# Mutating a minibinder against an HPt domain-containing protein

The target was an HPt domain-containing protein from Rhodobacterales.

Target sequence: MIALAERERLFEQRVQKTRARFVANLPERLEAIREAARSSEATDGRETQLRKVHRLLHDMAGSAAMLELAEIETSVRRALEIAEEADVRNSPFNREELFLIEAALFDIQATADRTHTKNRTDTA

Starting binder: MSSRLKFLERILDYMDKDPLFYSADNYINLFIALLDEEERKEAIEYLKEFKKKNKNYTYEDLYNAVREYLLKRREKLKKEQ

Predicted starting complex, target first:
């Protein structure tokens, strides 16, 4: 039987590990979003690529919010706004929207790199 | 309030303020990753039973099932304090 205080400590450790994993996995997740955005007119299975971009960004924003990564959440929401509008409109990204999404995805990675560098120093 | 209860409250708040049925898996998977071993088995079993009983479930059905589970979990954690 685990005491209540120890259970709380272990939970906090899992949150910290999950936060670190979220940041570490961002490059792969951003590439998946980038690929879906560039193929936004395609349908694959039950989900259009347009819906996939919207869902993946929403998931990323939500995870960042829950893991208290406010700067990353803010940068993700810039891309999410574009993806949500396109999904509601149900039409592929035009050239300007693709440019803005690519810029926003770059900003997400740049924000994460600053956060990752800081976290690496703290975890010594 | 415990860290586990605070985290669960954040998930439920986020689900209410910015709902997207297609994100149901993300919420439950994030929550499951943070549970201890006994809690994780219970959550996995709940989802397995839901999917077995509802083979043609929609994203909305899954989202509502996840939300219902998290609400029950919140009440359980409140009693543990």
């Amino acid at each position: 039987m685990i005491a209540l205080a120890e259970r709380e400590r272990l939970f906090e450790q899992r949150v910290q590990k999950t936060r670190a994993r979220f940041v570490a996995n961002l490059p792969e997740r951003l590439e998946a979003i980038r690929e879906a955005a560039r193929s936004s007119e395609a349908t694959d299975g039950r989900e259009t690529q347009l819906r996939k971009v919207h869902r993946l960004l929403h998931d990323m924003a939500g995870s960042a919010a829950m893991l208290e990564l406010a700067e990353i959440e803010t940068s993700v929401r810039r891309a999410l706004e574009i993806a949500e509008e396109a999904d509601v409109r149900n039409s592929p990204f035009n050239r300007e929207e693709l440019f803005l999404i690519e810029a926003a995805l770059f900003d997400i990675q740049a924000t994460a790199d600053r956060t990752h560098t800081k976290n690496r120093t703290d975890t010594a | 309030m415990s860290s586990r209860l605070k985290f669960l409250e954040r998930i439920l708040d986020y689900m209410d303020k910015d709902p997207l049925f297609y994100s149901a898996d993300n919420y439950i998977n994030l929550f499951i990753a943070l549970l201890d071993e006994e809690e994780r088995k219970e959550a996995i079993e709940y989802l397995k039973e839901f999917k077995k009983k509802n083979k043609n479930y929609t994203y909305e059905d899954l989202y509502n099932a996840v939300r219902e589970y998290l609400l029950k979990r919140r009440e359980k954690l409140k009693k543990e304090q």

All structures and binding effects here were computed, and confirming them would take experiments.

## Round 1: L20F

L20F was predicted to strengthen binding and became the running best. In the binder's loop between helices 1 and 2, leucine had rested against target H54 and H58. Phenylalanine kept both and also reached R55. Its broad ring probably covered this helical surface better, although binder D18 lost its salt bridge to target R77.

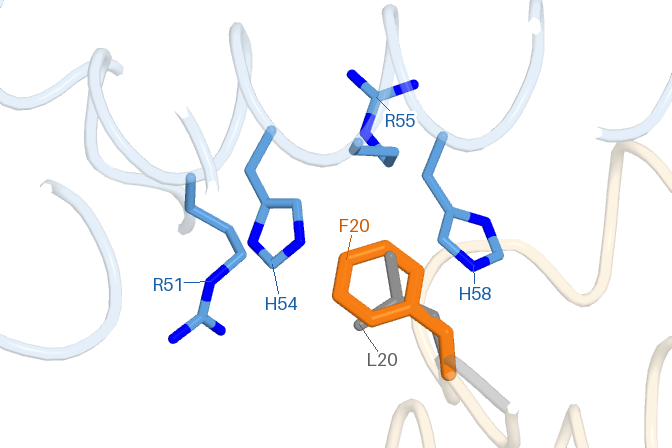
L20F, with the old side chain gray, the new one orange and target R51, H54, R55 and H58 blue. The close-ups each come from a single predicted structure, whose polar contacts are dashed; the text counts only contacts that most of the models share.

## Round 2: D18S+N26K

D18S+N26K left predicted binding about the same and was not kept. The loop serine, like the aspartate, hydrogen-bonded to target H58. On helix 2, lysine gave up asparagine's hydrogen bond to the backbone of target D59 but preserved the one to S63.

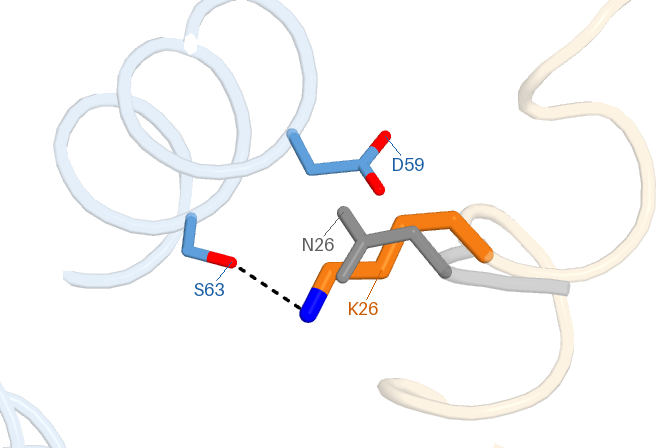
N26K beside target D59 and S63.

## Round 3: Y14F+A33E+V66I

Y14F+A33E+V66I outperformed the running best in silico and was carried forward. Removing the hydroxyl at position 14, on helix 1, cost hydrogen bonds to target R77 and the G62 backbone, but the ring gained contact with H58 and A61. Binder E33, on helix 2, formed a salt bridge with target R21, where alanine had only grazed the surface. Position 66, on helix 4, made no lasting contact before or after. No single mutation could be credited.

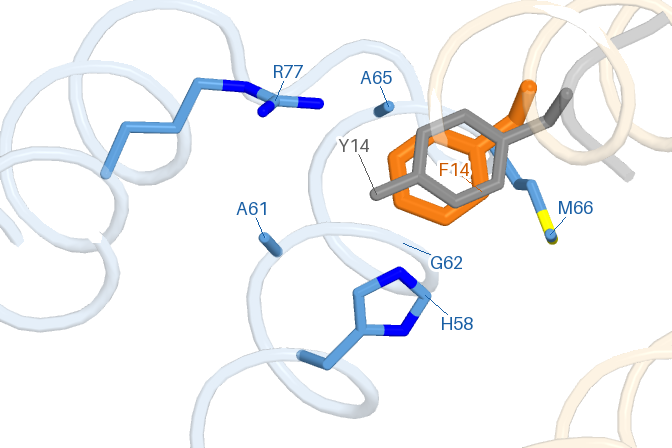
Y14F among target H58, A61, G62, A65, M66 and R77.

## Round 4: F14Y+Y22P

F14Y+Y22P matched the running best in silico and was set aside. Tyrosine at 14 recovered its hydrogen bonds but lost touch with target A61 and M66. The loop proline stayed against target R51 and R55, without the former hydrogen bond to R51. Either both mutations mattered little or their effects cancelled.

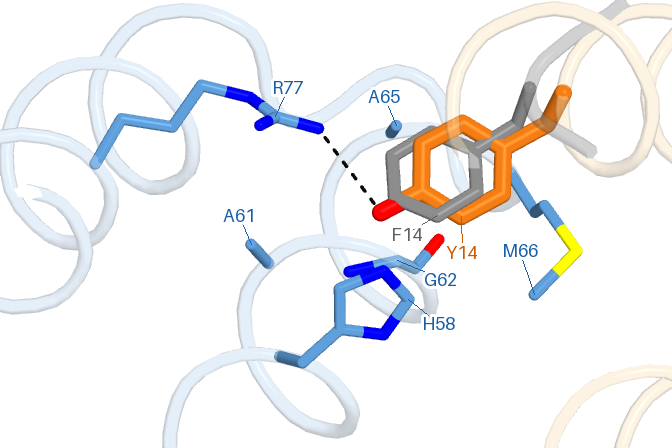
F14Y among target H58, A61, G62, A65, M66 and R77.

## Round 5: E80Y

E80Y made no appreciable predicted difference and was dropped. Near the end of binder helix 4, glutamate had only brushed target L4, and tyrosine found no stable partner.

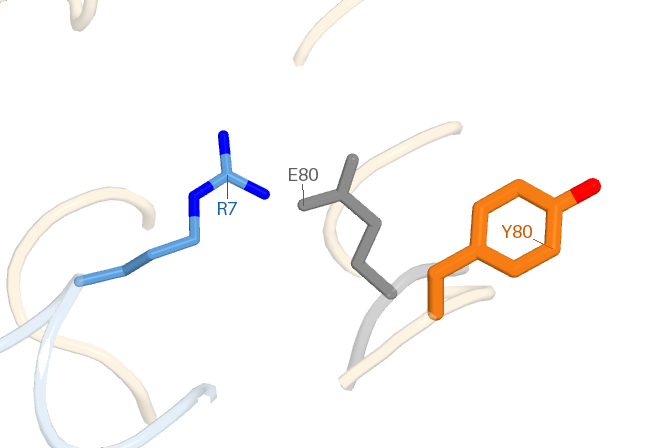
E80Y with target R7.

## Round 6: F20I

F20I brought a large predicted loss and was rejected. The loop phenylalanine had spanned target H54, R55 and H58, whereas isoleucine reached only H58. Binder D18 also lost its backbone hydrogen bond to that histidine. A compact, branched side chain apparently could not replace the flat ring, despite being hydrophobic.

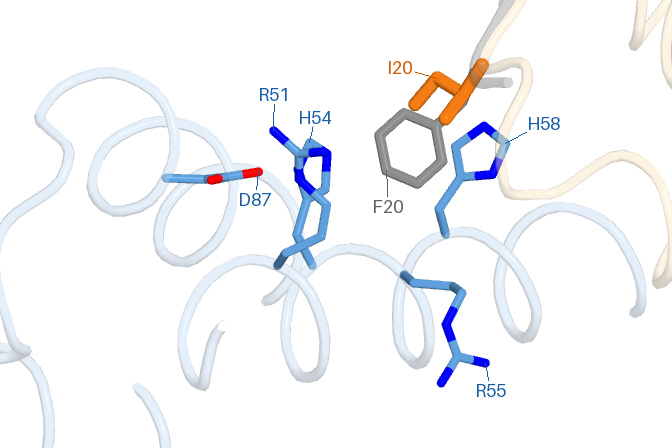
F20I near target R51, H54, R55 and H58.

## Round 7: I11M+N26H

I11M+N26H gave a predicted gain and became the running best. Methionine on helix 1 lay against target M66, as isoleucine had. Histidine on helix 2 retained asparagine's hydrogen bonds to target S63 and the D59 backbone. A closer fit was possible, but the nearly unchanged contacts did not explain the gain or assign it to either mutation.

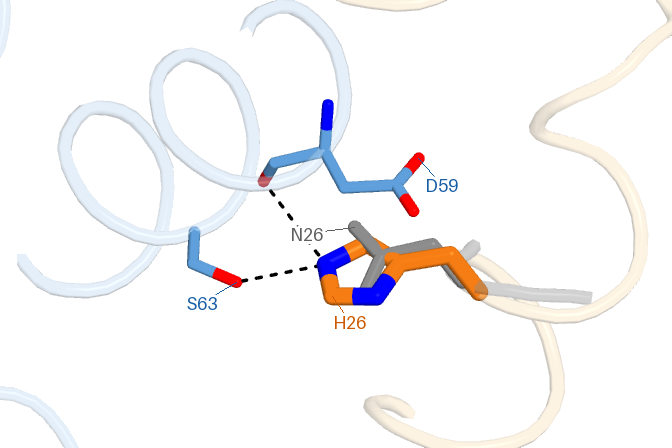
N26H beside target D59 and S63.

## Round 8: S3R+F20Q+D36Y

S3R+F20Q+D36Y underperformed by a wide margin in silico and was discarded. Arginine on helix 1 replaced serine's side-chain hydrogen bonds with a salt bridge to target E12. At loop position 36, tyrosine traded a salt bridge with target R7 for a bond to its backbone and contact with R7 and L10. Glutamine at 20 hydrogen-bonded to target H54 but no longer reached R55. Given round 6, losing the ring was a plausible cause, though it was not isolated here.

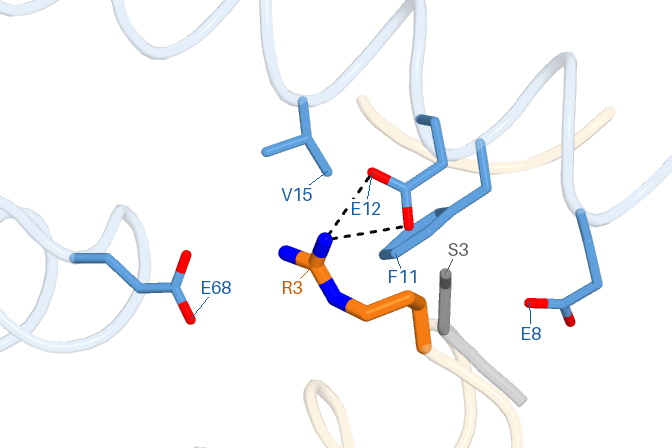
S3R near target E8, F11, E12 and V15.

## Round 9: S3P+D18E

With S3P+D18E, predicted binding held level and the running best stood. Proline lay against target E8, F11 and E12 without serine's hydrogen bonds, while binder S2 and R4 formed new ones to E8, perhaps compensating. The loop glutamate kept the salt bridge to target R77 but let go of H58.

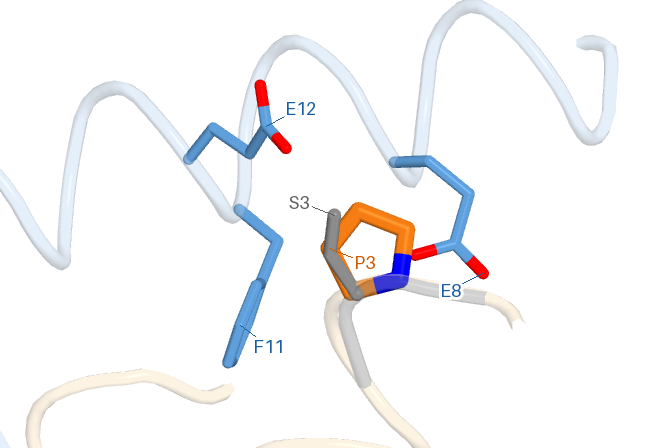
S3P beside target E8, F11 and E12.

## Round 10: F20I+Y27I+D36N

F20I+Y27I+D36N was predicted to weaken binding and was not adopted. Isoleucine at 20 lost target R55, isoleucine at 27 on helix 2 lost target M66, and neutral asparagine at 36 gave up the salt bridge to target R7. F20I had been harmful alone, so the others' contribution remained uncertain.

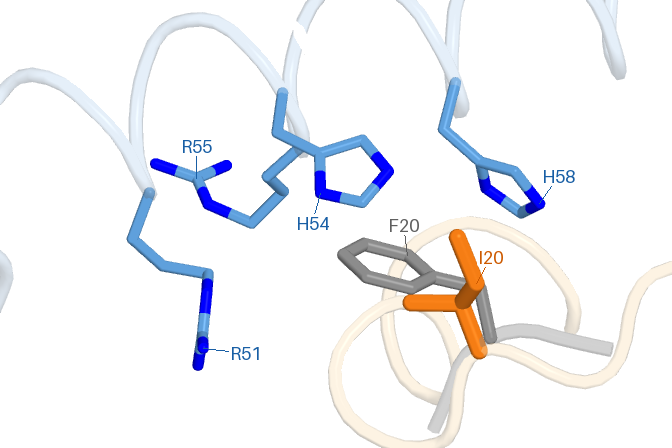
F20I near target R51, H54, R55 and H58.

## Round 11: F7W+S23Y

F7W+S23Y underperformed in silico, leaving the running best in place. Tryptophan on helix 1 met target F11 and M66, just as phenylalanine had. In the loop, tyrosine leaned on target R51 and R55, abandoning serine's hydrogen bonds to H58 and D59. Binder F14 also lost target A65 and M66, suggesting that added bulk at either site disturbed the fit.

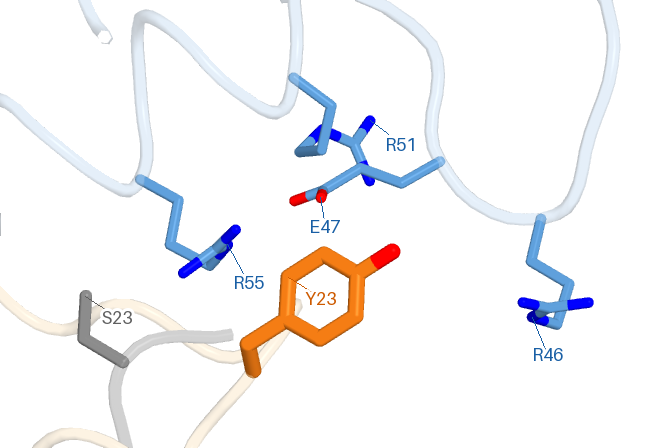
S23Y near target R46, E47, R51 and R55, with the old binder superimposed on the new pose.

## Round 12: E68K

Binder E68K was neutral in silico and was not retained. Neither side chain on helix 4 engaged the target consistently, which probably explained why reversing the charge mattered so little.

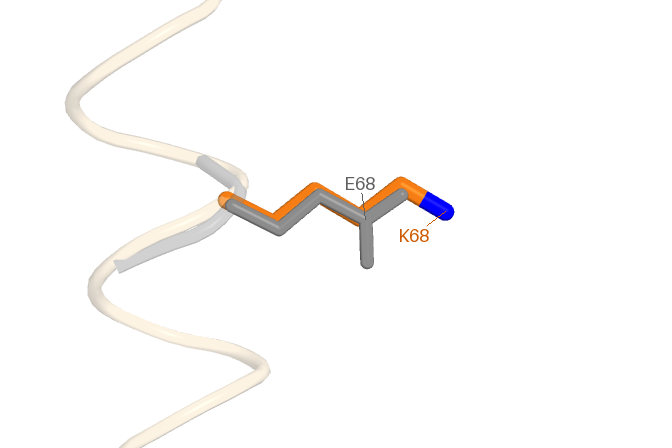
E68K, with no target residue near enough to draw.

## Round 13: H26K

H26K produced a predicted loss and was rejected. Lysine still touched target D59 but lacked histidine's hydrogen bonds to that residue's backbone and to S63. In round 2, lysine had kept the S63 bond without an overall loss, although it then replaced asparagine and had a companion mutation. Both results were consistent with hydrogen bonding being useful here.

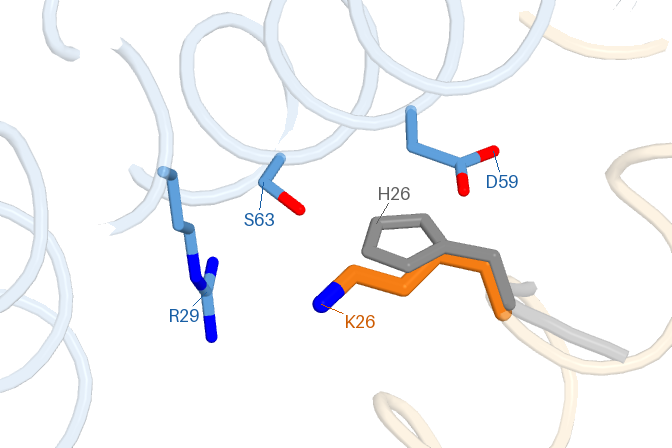
H26K near target R29, D59 and S63.

## Round 14: Y27F

Y27F performed on a par with the running best in silico and was not kept. The helix 2 ring stayed against target M66 and added H58, while binder D18 loosened its hold on that histidine. The hydroxyl seemed dispensable.

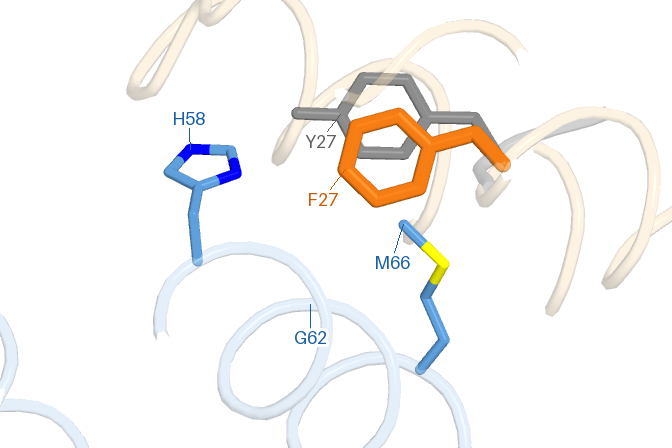
Y27F beside target H58, G62 and M66.

## Round 15: E39Q

E39Q left predicted binding essentially unchanged and was set aside. On helix 3, glutamate's salt bridge to target R7 gave way to a glancing contact. Binder D36 also paired with that arginine, perhaps making the bridge redundant.

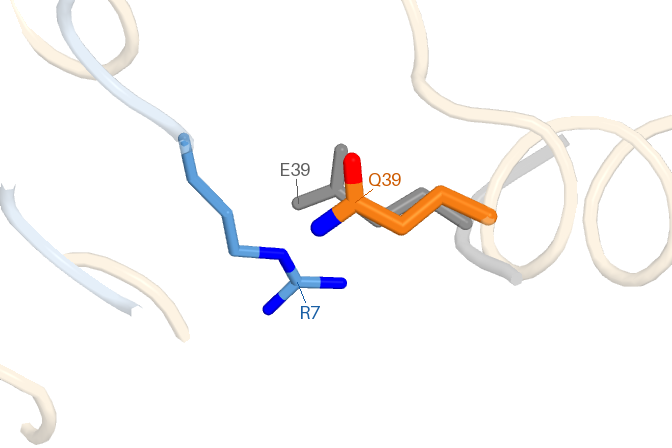
E39Q beside target R7.

## Round 16: R10Y

R10Y was predicted to weaken binding and was dropped. The helix 1 arginine had formed a salt bridge with target E68 and a hydrogen bond to the M66 backbone. Tyrosine lost both and settled against target A65 and M66, evidently a poor substitute for those polar interactions.

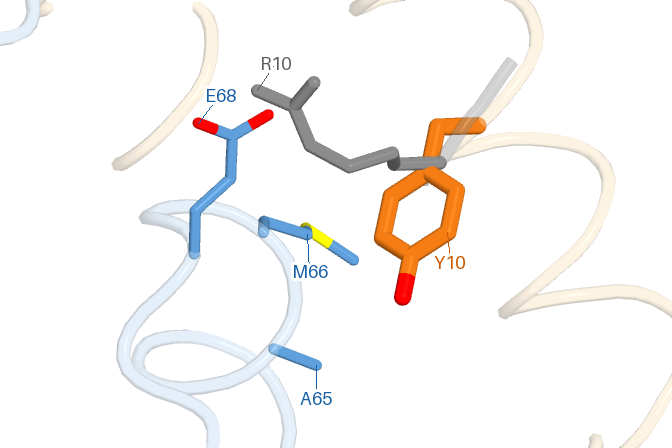
R10Y beside target A65, M66 and E68.

## Round 17: D18E+Y27F+K55P

D18E+Y27F+K55P yielded neither a predicted gain nor a loss and was not adopted. Glutamate at 18 kept the salt bridge to target R77 and its own backbone's bond to H58. Phenylalanine at 27 added target H58 and G62 to its M66 contact. Loop position 55 had no stable partner in either form.

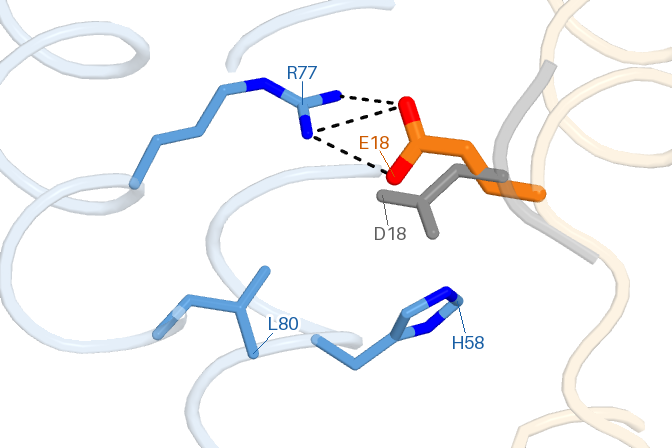
D18E near target H58, R77 and L80.

## The final design: I11M+Y14F+L20F+N26H+A33E+V66I

The overall best emerged in round 7 and included the mutations from rounds 1 and 3. It far outperformed the starting binder in silico, and its interface was predicted with confidence.

Final binder: MSSRLKFLERMLDFMDKDPFFYSADHYINLFIELLDEEERKEAIEYLKEFKKKNKNYTYEDLYNAIREYLLKRREKLKKEQ

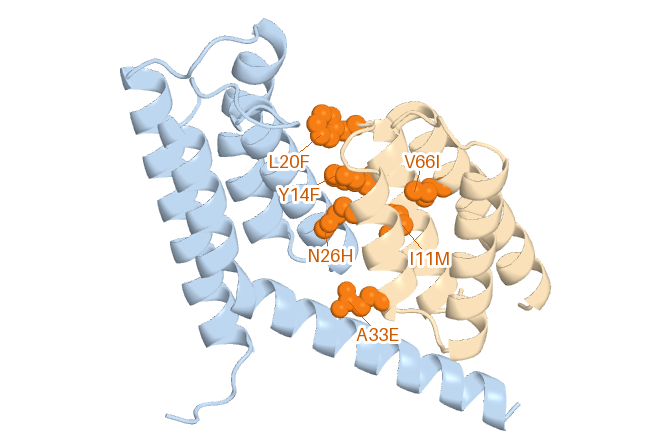
The final complex, with the target pale blue, the binder pale orange and the mutated side chains as orange spheres.

## What this target wants from a binder

The predictions most clearly favored an aromatic ring at binder position 20, across target H54, R55 and H58. Phenylalanine beat leucine, and every design with isoleucine or glutamine there fell behind. They also favored arginine at 10, facing target E68, and a residue at 26, such as histidine, that hydrogen-bonded to target D59 and S63.

In the best model, binder F7, M11, F14, Y27 and L30 surrounded target M66 with nonpolar surface, while binder F7 and L34 covered target F11. A small hydrogen-bonding residue appeared to suit position 23, although that evidence, like the support for M11, F14 and E33, came from combined mutations.

Binder positions 3, 18 and 39 tolerated some change, 27 accepted either tyrosine or phenylalanine, and mutations at 68 and 80 offered nothing. The predictions argued against removing the ring at 20, replacing histidine with lysine at 26, or trading polar bonds for aromatic bulk at 10 and possibly 23.